# Fitting an antibody to the helices of a spore coat protein

A helical surface poses an awkward chemical problem. Its backbone hydrogen bonds are largely satisfied internally, so a binder must work mostly with side chains. The site on this clostridial spore coat protein mixed charged and amide groups, which need polar partners when buried, with tyrosines and small residues that offer surfaces for packing.

Target sequence: MANQKQQIAVKNLLSLNDILGAEKLCYEKLEAYIEQAKDKELIALLTDLKQSAQAHYGAVYNYLKSHQQ

Starting antibody Fv: VH: QVQLVQSGAEVKKPGSSVKVSCKASGGTFSNLVISWVRQAPGQGLEWMGGIFPPFEKINYAQKFQGRVTITADESSAYMELSSLRSEDTAVYYCATGGDYTSYGSFAYWGQGTLVTVSS VL: DIQMTQSPSTLSASVGDRVTITCRASQNISNFLAWYQQKPGKAPNLLIYKASNLHTGVPSRFSGSGSGTEFTLTISSLQPDDLATYYCQQYIQGYTFGQGTKVEVK

Predicted structure:
Amino acid sequence: MANQKQQIAVKNLLSLNDILGAEKLCYEKLEAYIEQAKDKELIALLTDLKQSAQAHYGAVYNYLKSHQQ
Amino acid sequence: QVQLVQSGAEVKKPGSSVKVSCKASGGTFSNLVISWVRQAPGQGLEWMGGIFPPFEKINYAQKFQGRVTITADESSAYMELSSLRSEDTAVYYCATGGDYTSYGSFAYWGQGTLVTVSS
Amino acid sequence: DIQMTQSPSTLSASVGDRVTITCRASQNISNFLAWYQQKPGKAPNLLIYKASNLHTGVPSRFSGSGSGTEFTLTISSLQPDDLATYYCQQYIQGYTFGQGTKVEVK
């Protein structure tokens, strides 16, 4: 019971860290695509997605920080 | 809810530098993006730069490139402006975004720090 | 750089009037536009983000509209508490503020 609960908590922590990595990679790719893009409507879409990725990263990051010892 | 508290007013001479601090009341920055905006007396608002500490990502407005340095730690952000001139007399604000839906706009502002540059 | 131009620079209106402030971007910013209210001696307060979304706690008499290059802030019934300078700001590429619109009551 105790070991299963720790493994479940560790798996949840690993999942959140995976989400952080994915959001950061998404942000970085979007930033690079924006620098290459010429179409203003595409730039607007990519910018919205980039800001969302940064916001999602911040939300998960703050959750992890608030649940640290 | 979140309060940003800035360091006090400063009087500086031309050619010197100033460093203004900004601290989140009651903990760390909730949004993680910290920007600096200044306002000269009777003038409008001017974005100077910003930092996103988790990526160590710093952006500067082109006008201030080379004179401004923005840094941050867990609970505080700092803006240093060098080679001060009389036209740098202004109120300097720190600001951060709101929740994820208002990200990129400035939902929370510090009280401002008056920096006066005079000989 | 994306330039933001507000009109009018100064506006006088009576309590109860419908007030409209416009903001024009030098290039397409989609809906990445915010509106701020600043009272003398105070920091700016966010009113509207993403062109039309009312920030939490802002009175419903404030509204925003527009997309692309033309945007408006509307106060449906001006109140004495609305004496302030209003700024638009784009945030699609860097951050640029309009020059401000001072609203005077009367």
């Amino acid at each position: 019971m105790a070991n299963q609960k720790q493994q479940i908590a560790v798996k949840n922590l690993l999942s959140l860290n995976d989400i952080l990595g994915a959001e950061k990679l998404c942000y970085e790719k979007l930033e690079a695509y924006i620098e290459q893009a010429k179409d203003k409507e595409l730039i607007a879409l990519l910018t919205d997605l980039k800001q969302s990725a940064q916001a999602h990263y911040g939300a998960v990051y703050n959750y992890l920080k608030s649940h640290q010892q | 809810q979140v309060q940003l508290v800035q360091s006090g007013a400063e009087v500086k001479k031309p050619g010197s530098s100033v460093k203004v601090s900004c601290k989140a009341s009651g903990g760390t920055f909730s949004n993680l993006v910290i920007s600096w905006v200044r306002q000269a007396p009777g003038q409008g608002l001017e974005w100077m730069g910003g930092i996103f500490p988790p990526f160590e990502k710093i952006n500067y407005a082109q006008k201030f490139q080379g004179r401004v340095t923005i840094t941050a730690d867990e609970s505080s952000a700092y803006m240093e402006l060098s080679s001060l001139r009389s036209e740098d007399t202004a109120v300097y604000y720190c600001a951060t975004g709101g929740d994820y839906t208002s990200y990129g706009s400035f939902a929370y502002w510090g009280q401002g720090t008056l920096v006066t540059v005079s000989s | 750089d994306i330039q933001m131009t507000q009109s009018p620079s100064t506006l006088s209106a009576s309590v109860g009037d419908r007030v409209t402030i416009t903001c024009r971007a030098s290039q397409n910013i989609s809906n990445f536009l915010a509106w701020y209210q600043q009272k003398p001696g105070k920091a700016p307060n966010l009113l509207i983000y993403k062109a039309s979304n009312l920030h939490t706690g802002v009175p419903s008499r404030f509204s925003g509209s527009g997309s692309g290059t033309e945007f408006t802030l509307t106060i449906s019934s001006l109140q004495p508490d609305d004496l302030a300078t209003y700024y638009c700001q784009q945030y699609i590429q860097g951050y640029t503020f309009g020059q401000g619109t001072k609203v005077e009551v009367k």

Residues are numbered sequentially along each chain, without an antibody numbering scheme. Nothing here was measured: the structures were predicted, and each mutation's effect was judged from the computed interface. Every round started from the baseline, the best design up to that point.

## The first heavy-chain loop and light-chain position 91

Round 1 combined heavy-chain F29N and S30W, at positions without steady target contacts, with light-chain Y91G, where tyrosine grazed target Gln51. The modelled interface improved, and this became the baseline. Gly91 made a backbone hydrogen bond to Gln51, while Asn29 and Trp30 only brushed the target around Asn62. Heavy-chain Leu32, Pro54 and Tyr103 gained contacts with target Asn62, Tyr61 and Asp48, respectively, suggesting that the loops had settled more closely.

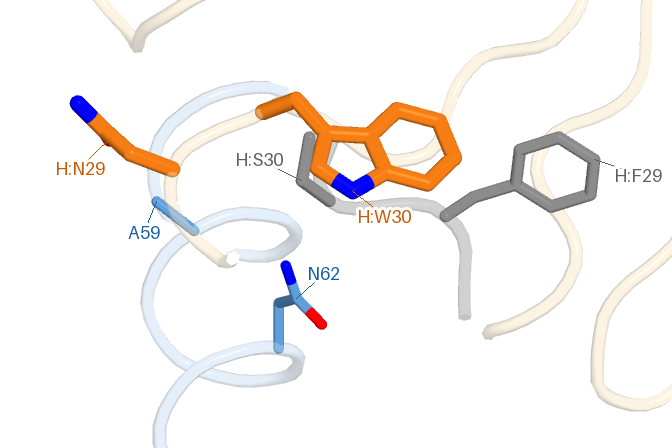
Heavy-chain S30W and F29N near target Ala59 and Asn62, with the old binder laid onto the new pose, old side chains gray, new ones orange and target residues blue. Each close-up shows one of several predicted models, with close polar atoms joined by dashes; only those that persist from model to model count as bonds in the text.

Round 2 paired heavy-chain N31D, where asparagine lay against target Ala55, with light-chain G91R, at the backbone bond to Gln51. Predicted binding was essentially unchanged, so the baseline stayed. Asp31 had no steady partner and Arg91 only skimmed Gln51. Apparently neither old contact was indispensable.

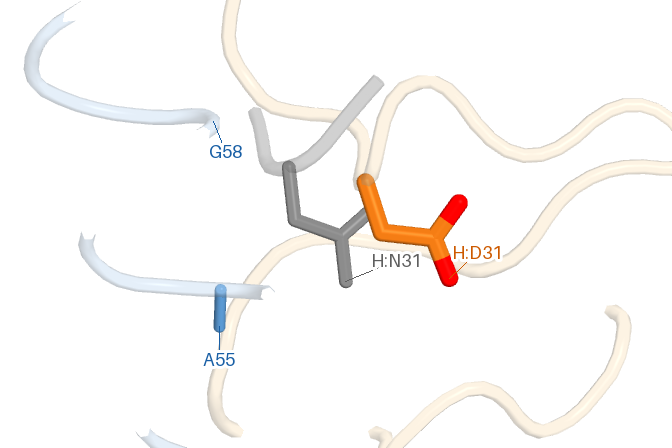
Heavy-chain N31D near target Ala55 and Gly58.

Round 3 restored two heavy-chain residues through N29F and W30S, replacing side chains that lightly touched the target around Asn62. Predicted affinity decreased sharply, and no reliable pose emerged. Since light-chain Gly91 remained, the Asn29–Trp30 pair mattered in this background. Its sparse contacts did not explain why; loop shape is one possibility.

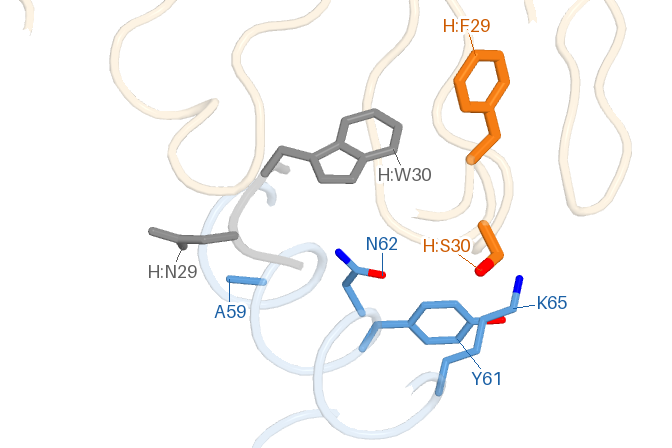
Heavy-chain W30S and N29F laid onto the earlier pose, near target Ala59, Tyr61, Asn62 and Lys65.

## Around target Tyr57 and the middle of the site

Round 4 introduced heavy-chain F52L, P54F and K57N. Phe52 had packed against target Gln54, Tyr57 and Gly58, Pro54 against Tyr57 and Tyr61, and Lys57 had formed a salt bridge with Glu31. The modelled interface deteriorated badly, leaving the placement uncertain. Losing an aromatic ring, a rigid proline or a charge pair could each have contributed.

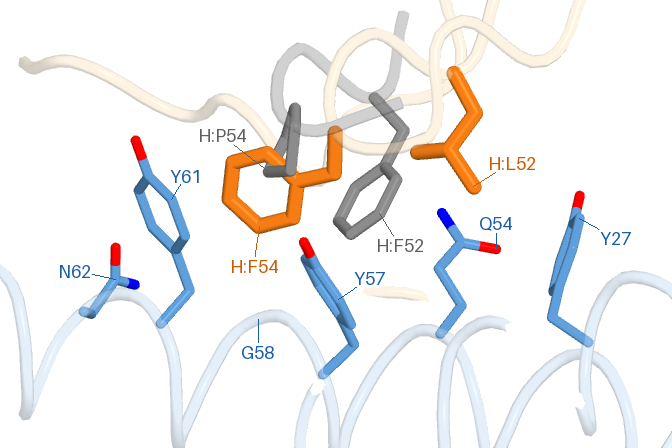
Heavy-chain P54F and F52L near target Gln54, Tyr57, Gly58 and Tyr61.

Round 5 tested heavy-chain F52W alone, enlarging the ring beside target Gln54, Tyr57 and Gly58. It was predicted to weaken binding. Trp52 reached Tyr27 but left Gly58, and the pose shifted, separating heavy-chain Pro54 from target Tyr57. The space seemed better sized for phenylalanine.

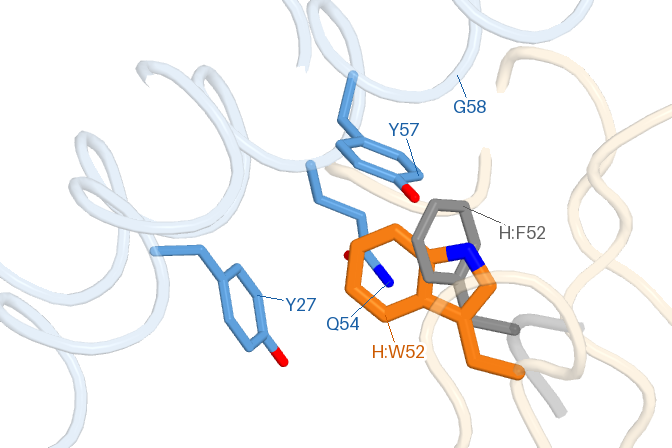
Heavy-chain F52W among target Tyr27, Gln54, Tyr57 and Gly58.

Round 6 made heavy-chain T28F and light-chain G91Y, at residues with backbone hydrogen bonds to target Asn62 and Gln51, respectively. Predicted binding was reduced. Both bonds disappeared: Phe28 found no lasting contact and Tyr91 only grazed Gln51. The rings may have disturbed the local fit, though their effects could not be separated.

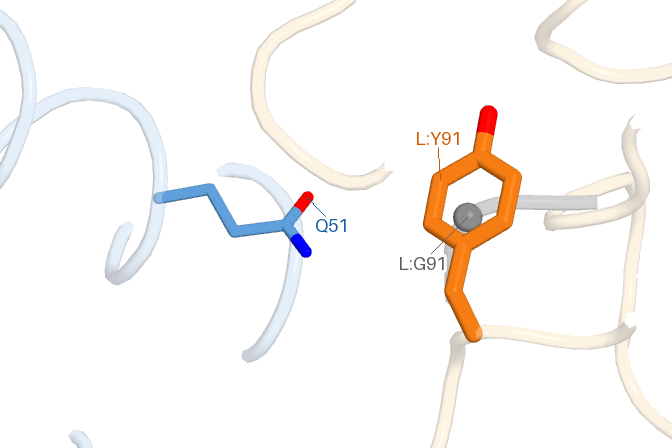
Light-chain G91Y beside target Gln51.

Round 7 replaced three heavy-chain aromatics with F52A, Y100T and Y103E. Phe52 had lain against target Tyr57, Tyr100 against Ala55 and His56, and Tyr103 along Gln51, Ser52 and Ala55 while hydrogen-bonding to Asp48. Predicted affinity decreased, with no dependable pose. Much packing surface had been removed, and glutamate might also have been repelled by Asp48.

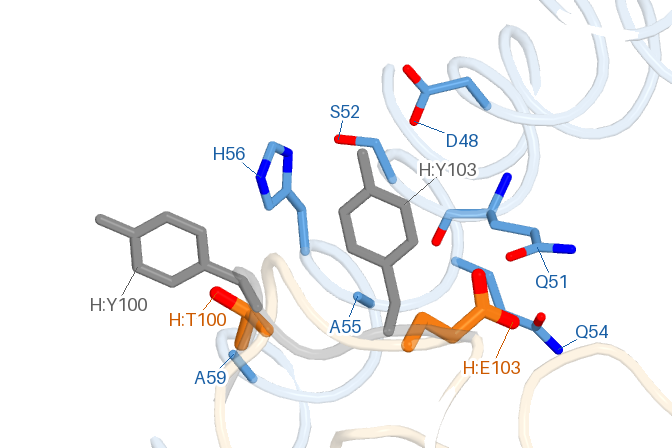
Heavy-chain Y103E and Y100T laid onto the earlier pose, near target Asp48, Gln51, Ser52, Ala55 and His56.

Round 8 combined heavy-chain F52T, at the same contact with target Tyr57, and light-chain N28G, where asparagine brushed Glu41. The pair was predicted to impair binding, and the antibody could not be placed confidently. Threonine was the likelier cause, being too short to cover the phenylalanine's patch.

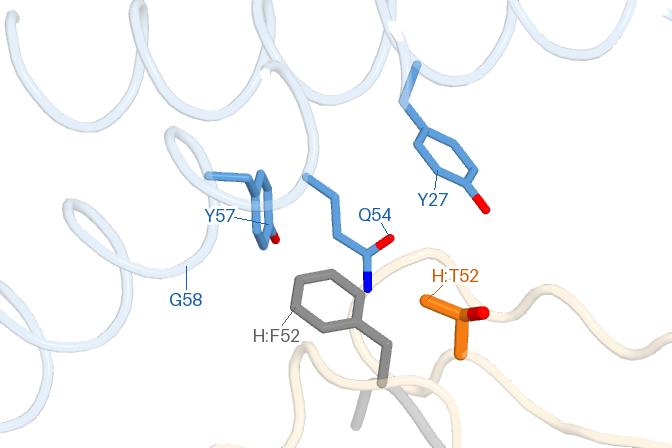
Heavy-chain F52T near target Tyr27, Gln54, Tyr57 and Gly58.

Round 9 brought heavy-chain L32F, P54M and F55P. Leu32 had touched target Gly58, Tyr61 and Asn62, Pro54 had met Tyr57 and Tyr61, and Phe55 had rested on Lys24, Tyr27 and Tyr57. Predicted binding was greatly reduced, and the pose became uncertain. Moving the proline along by one position may have reshaped the loop facing these tyrosines.

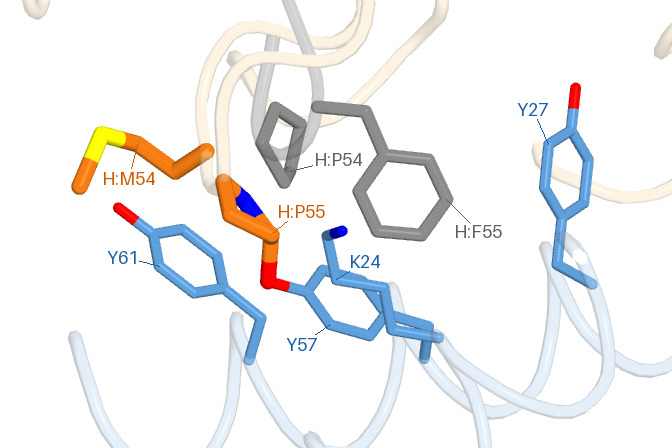
Heavy-chain P54M and F55P near target Lys24, Tyr27, Tyr57 and Tyr61.

## The light-chain edge and the heavy-chain contacts beyond it

Round 10 changed only light-chain Phe32, which lay across target Thr47, Asp48 and Gln51. F32L was predicted to strengthen binding and entered the baseline. Leucine packed against Asp48 alone, so added contacts did not explain the gain. A smaller side chain may have sat more comfortably on this polar patch.

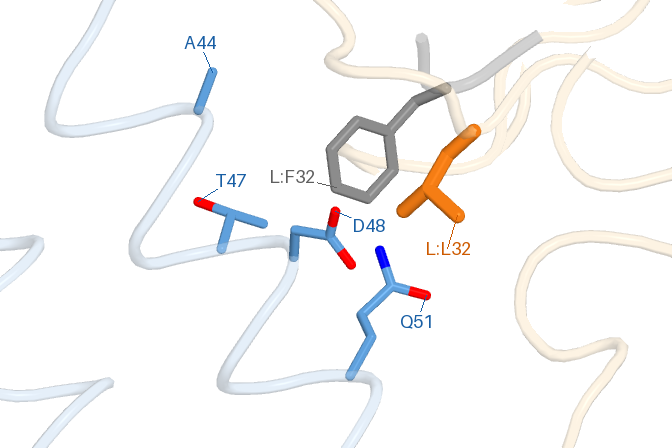
Light-chain F32L near target Ala44, Thr47, Asp48 and Gln51.

Round 11 combined heavy-chain W30S with light-chain G91Y and I92L. Trp30 had made a backbone hydrogen bond to target Asn62, Gly91 and Ile92 had done likewise with Gln51, and Ile92 had also packed against Ala44 and Thr47. Predicted affinity fell steeply, without a trustworthy pose. W30S and G91Y had each appeared in earlier losses, making them the stronger suspects.

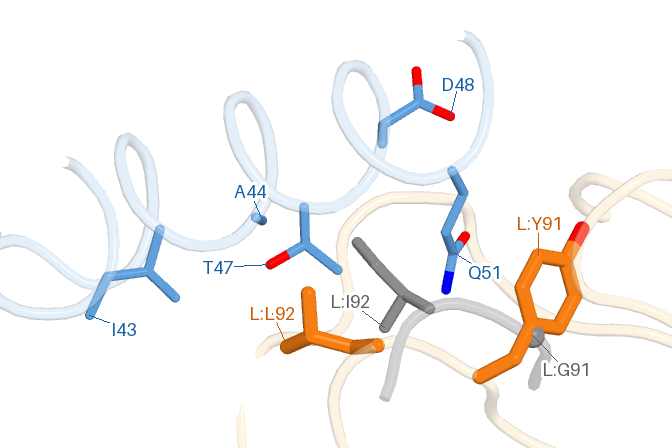
Light-chain I92L and G91Y near target Ala44, Thr47, Asp48 and Gln51.

Round 12 tried heavy-chain F55V with light-chain N28P and S30A. Phe55 had contacted target Lys24, Tyr27 and Tyr57, Asn28 had met Ala44, and Ser30 had hydrogen-bonded to Asp48. Predicted binding held about level, and the baseline was retained. Val55 packed against Lys24, Tyr27 and Glu28, while Pro28 and Ala30 made only glancing contacts. A smaller hydrophobic residue apparently sufficed at heavy-chain position 55.

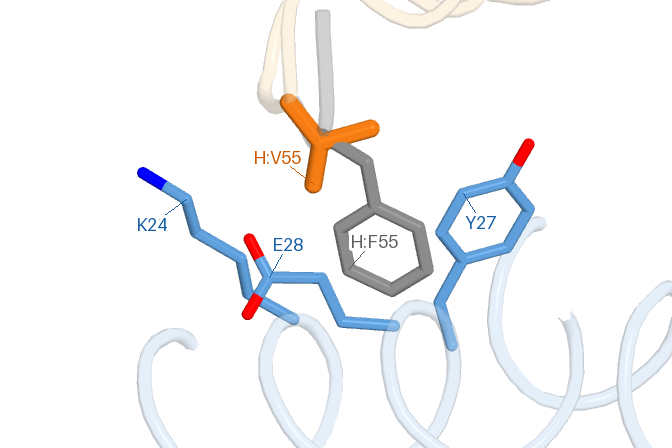
Heavy-chain F55V near target Lys24, Tyr27 and Glu28, with the old binder laid onto the new pose.

Round 13 introduced two glutamines: heavy-chain L32Q, where leucine met target Tyr61 and Asn62, and light-chain I92Q, at the contact with Ala44, Thr47 and Gln51. Predicted affinity hardly moved, and neither was kept. Gln32 lost steady contact, while Gln92 stayed against Thr47 and hydrogen-bonded to the Ala44 backbone, perhaps offsetting lost interactions.

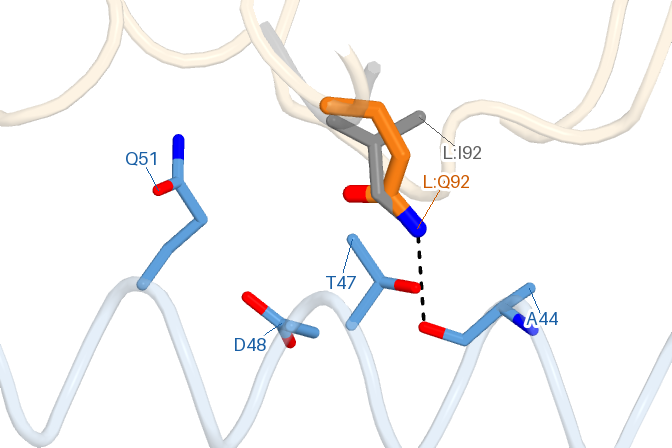
Light-chain I92Q near target Ala44, Thr47, Asp48 and Gln51.

Round 14 paired heavy-chain N31S, where asparagine skimmed target Gly58, with light-chain I92L, again over Ala44 and Thr47. Together they were predicted to improve binding, and both joined the baseline. Ser31 nestled against Gly58 and Asn62, while Leu92 kept isoleucine's contacts and added Asp48. Closer packing at either position may have outweighed the loss of two heavy-chain backbone bonds to Asn62.

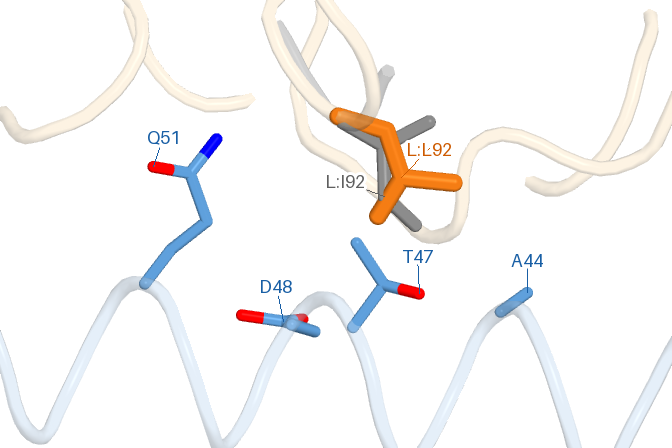
Light-chain I92L near target Ala44, Thr47, Asp48 and Gln51.

Round 15 made heavy-chain P54T with light-chain N28I and Y95W. Pro54 had sat against target Tyr57 and Tyr61, Asn28 against Ala44, and Tyr95 had just reached Gln51. The modelled interface deteriorated markedly. Yet Thr54 touched both tyrosines, Ile28 met Glu41 and Trp95 still grazed Gln51. Although light-chain Ser30 lost its packing against Asp48, the contacts hardly explained so large a drop. Losing proline's rigidity was a plausible cause.

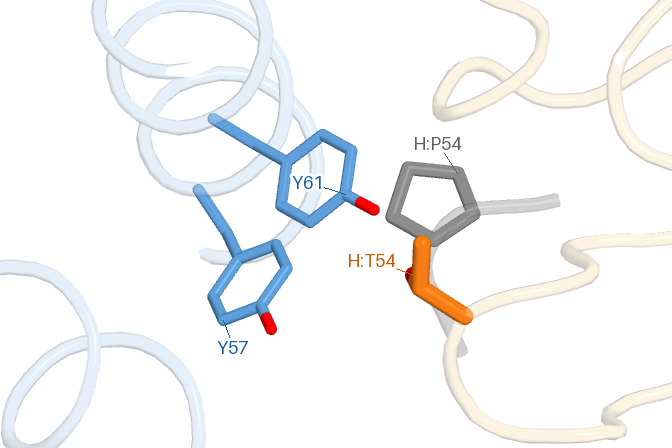
Heavy-chain P54T beside target Tyr57 and Tyr61.

Round 16 made light-chain N28G, S30N and N31D. Asn28 had packed against target Ala44, Ser30 had hydrogen-bonded to Asp48, and Asn31 had brushed that aspartate. Predicted binding was about the same, so the baseline stood. Asn30 bonded to both Asp48 and the Ala44 backbone, but Gly28 retained little contact and Asp31 placed a negative charge near Asp48. These effects may have cancelled.

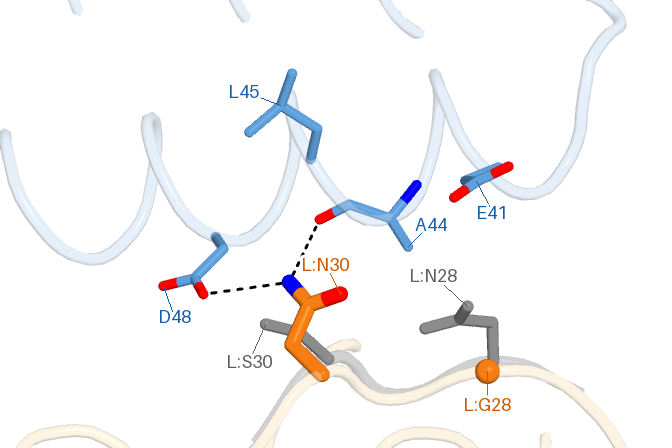
Light-chain S30N and N28G near target Glu41, Ala44, Leu45 and Asp48.

## The whole interface

The best design came from round 14 and carried heavy-chain F29N, S30W and N31S with light-chain F32L, Y91G and I92L. Its predicted binding was far better than that of the starting antibody, although the modelled interface was only moderately confident.

Its sequence: VH: QVQLVQSGAEVKKPGSSVKVSCKASGGTNWSLVISWVRQAPGQGLEWMGGIFPPFEKINYAQKFQGRVTITADESSAYMELSSLRSEDTAVYYCATGGDYTSYGSFAYWGQGTLVTVSS VL: DIQMTQSPSTLSASVGDRVTITCRASQNISNLLAWYQQKPGKAPNLLIYKASNLHTGVPSRFSGSGSGTEFTLTISSLQPDDLATYYCQQGLQGYTFGQGTKVEVK

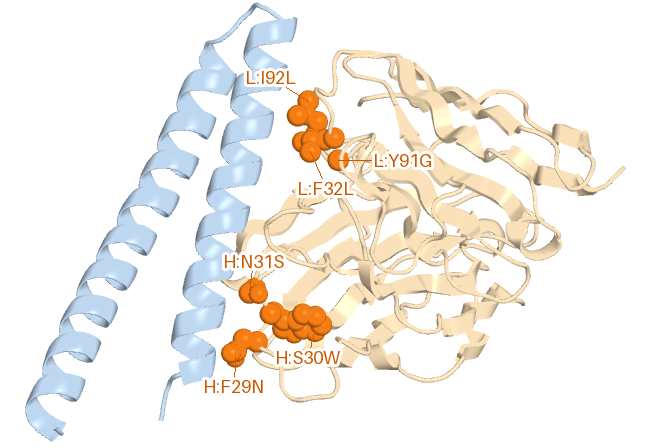
The final complex, with the target pale blue, the binder pale orange and side chains that differ from the start as orange spheres.

Around target Tyr57 and Tyr61, the predictions favored heavy-chain Phe52 and Pro54. Every variant replacing either fared worse, though only F52W was tested alone. Heavy-chain position 55 accepted phenylalanine or valine, and Lys57 supplied a positive charge for target Glu31. Heavy-chain Tyr100 and Tyr103 covered the helix around Ala55, with Tyr103 also hydrogen-bonding to Asp48. Near Asn62, the models preferred the heavy-chain Asn29–Trp30 pair, with a small Ser31 beside target Gly58.

From target Ala44 to Gln51, the predictions favored modest light-chain side chains: leucine at 32 and 92, and glycine at 91, with the backbones of 91 and 92 bonding to Gln51. Arginine at 91 was tolerated in one combination, whereas tyrosine returned only in losing variants. The results argued against resizing heavy-chain Phe52, replacing Pro54, stripping the central aromatics together or restoring phenylalanine at light-chain position 32. Acidic residues near target Asp48 appeared in no predicted gain and deserve caution.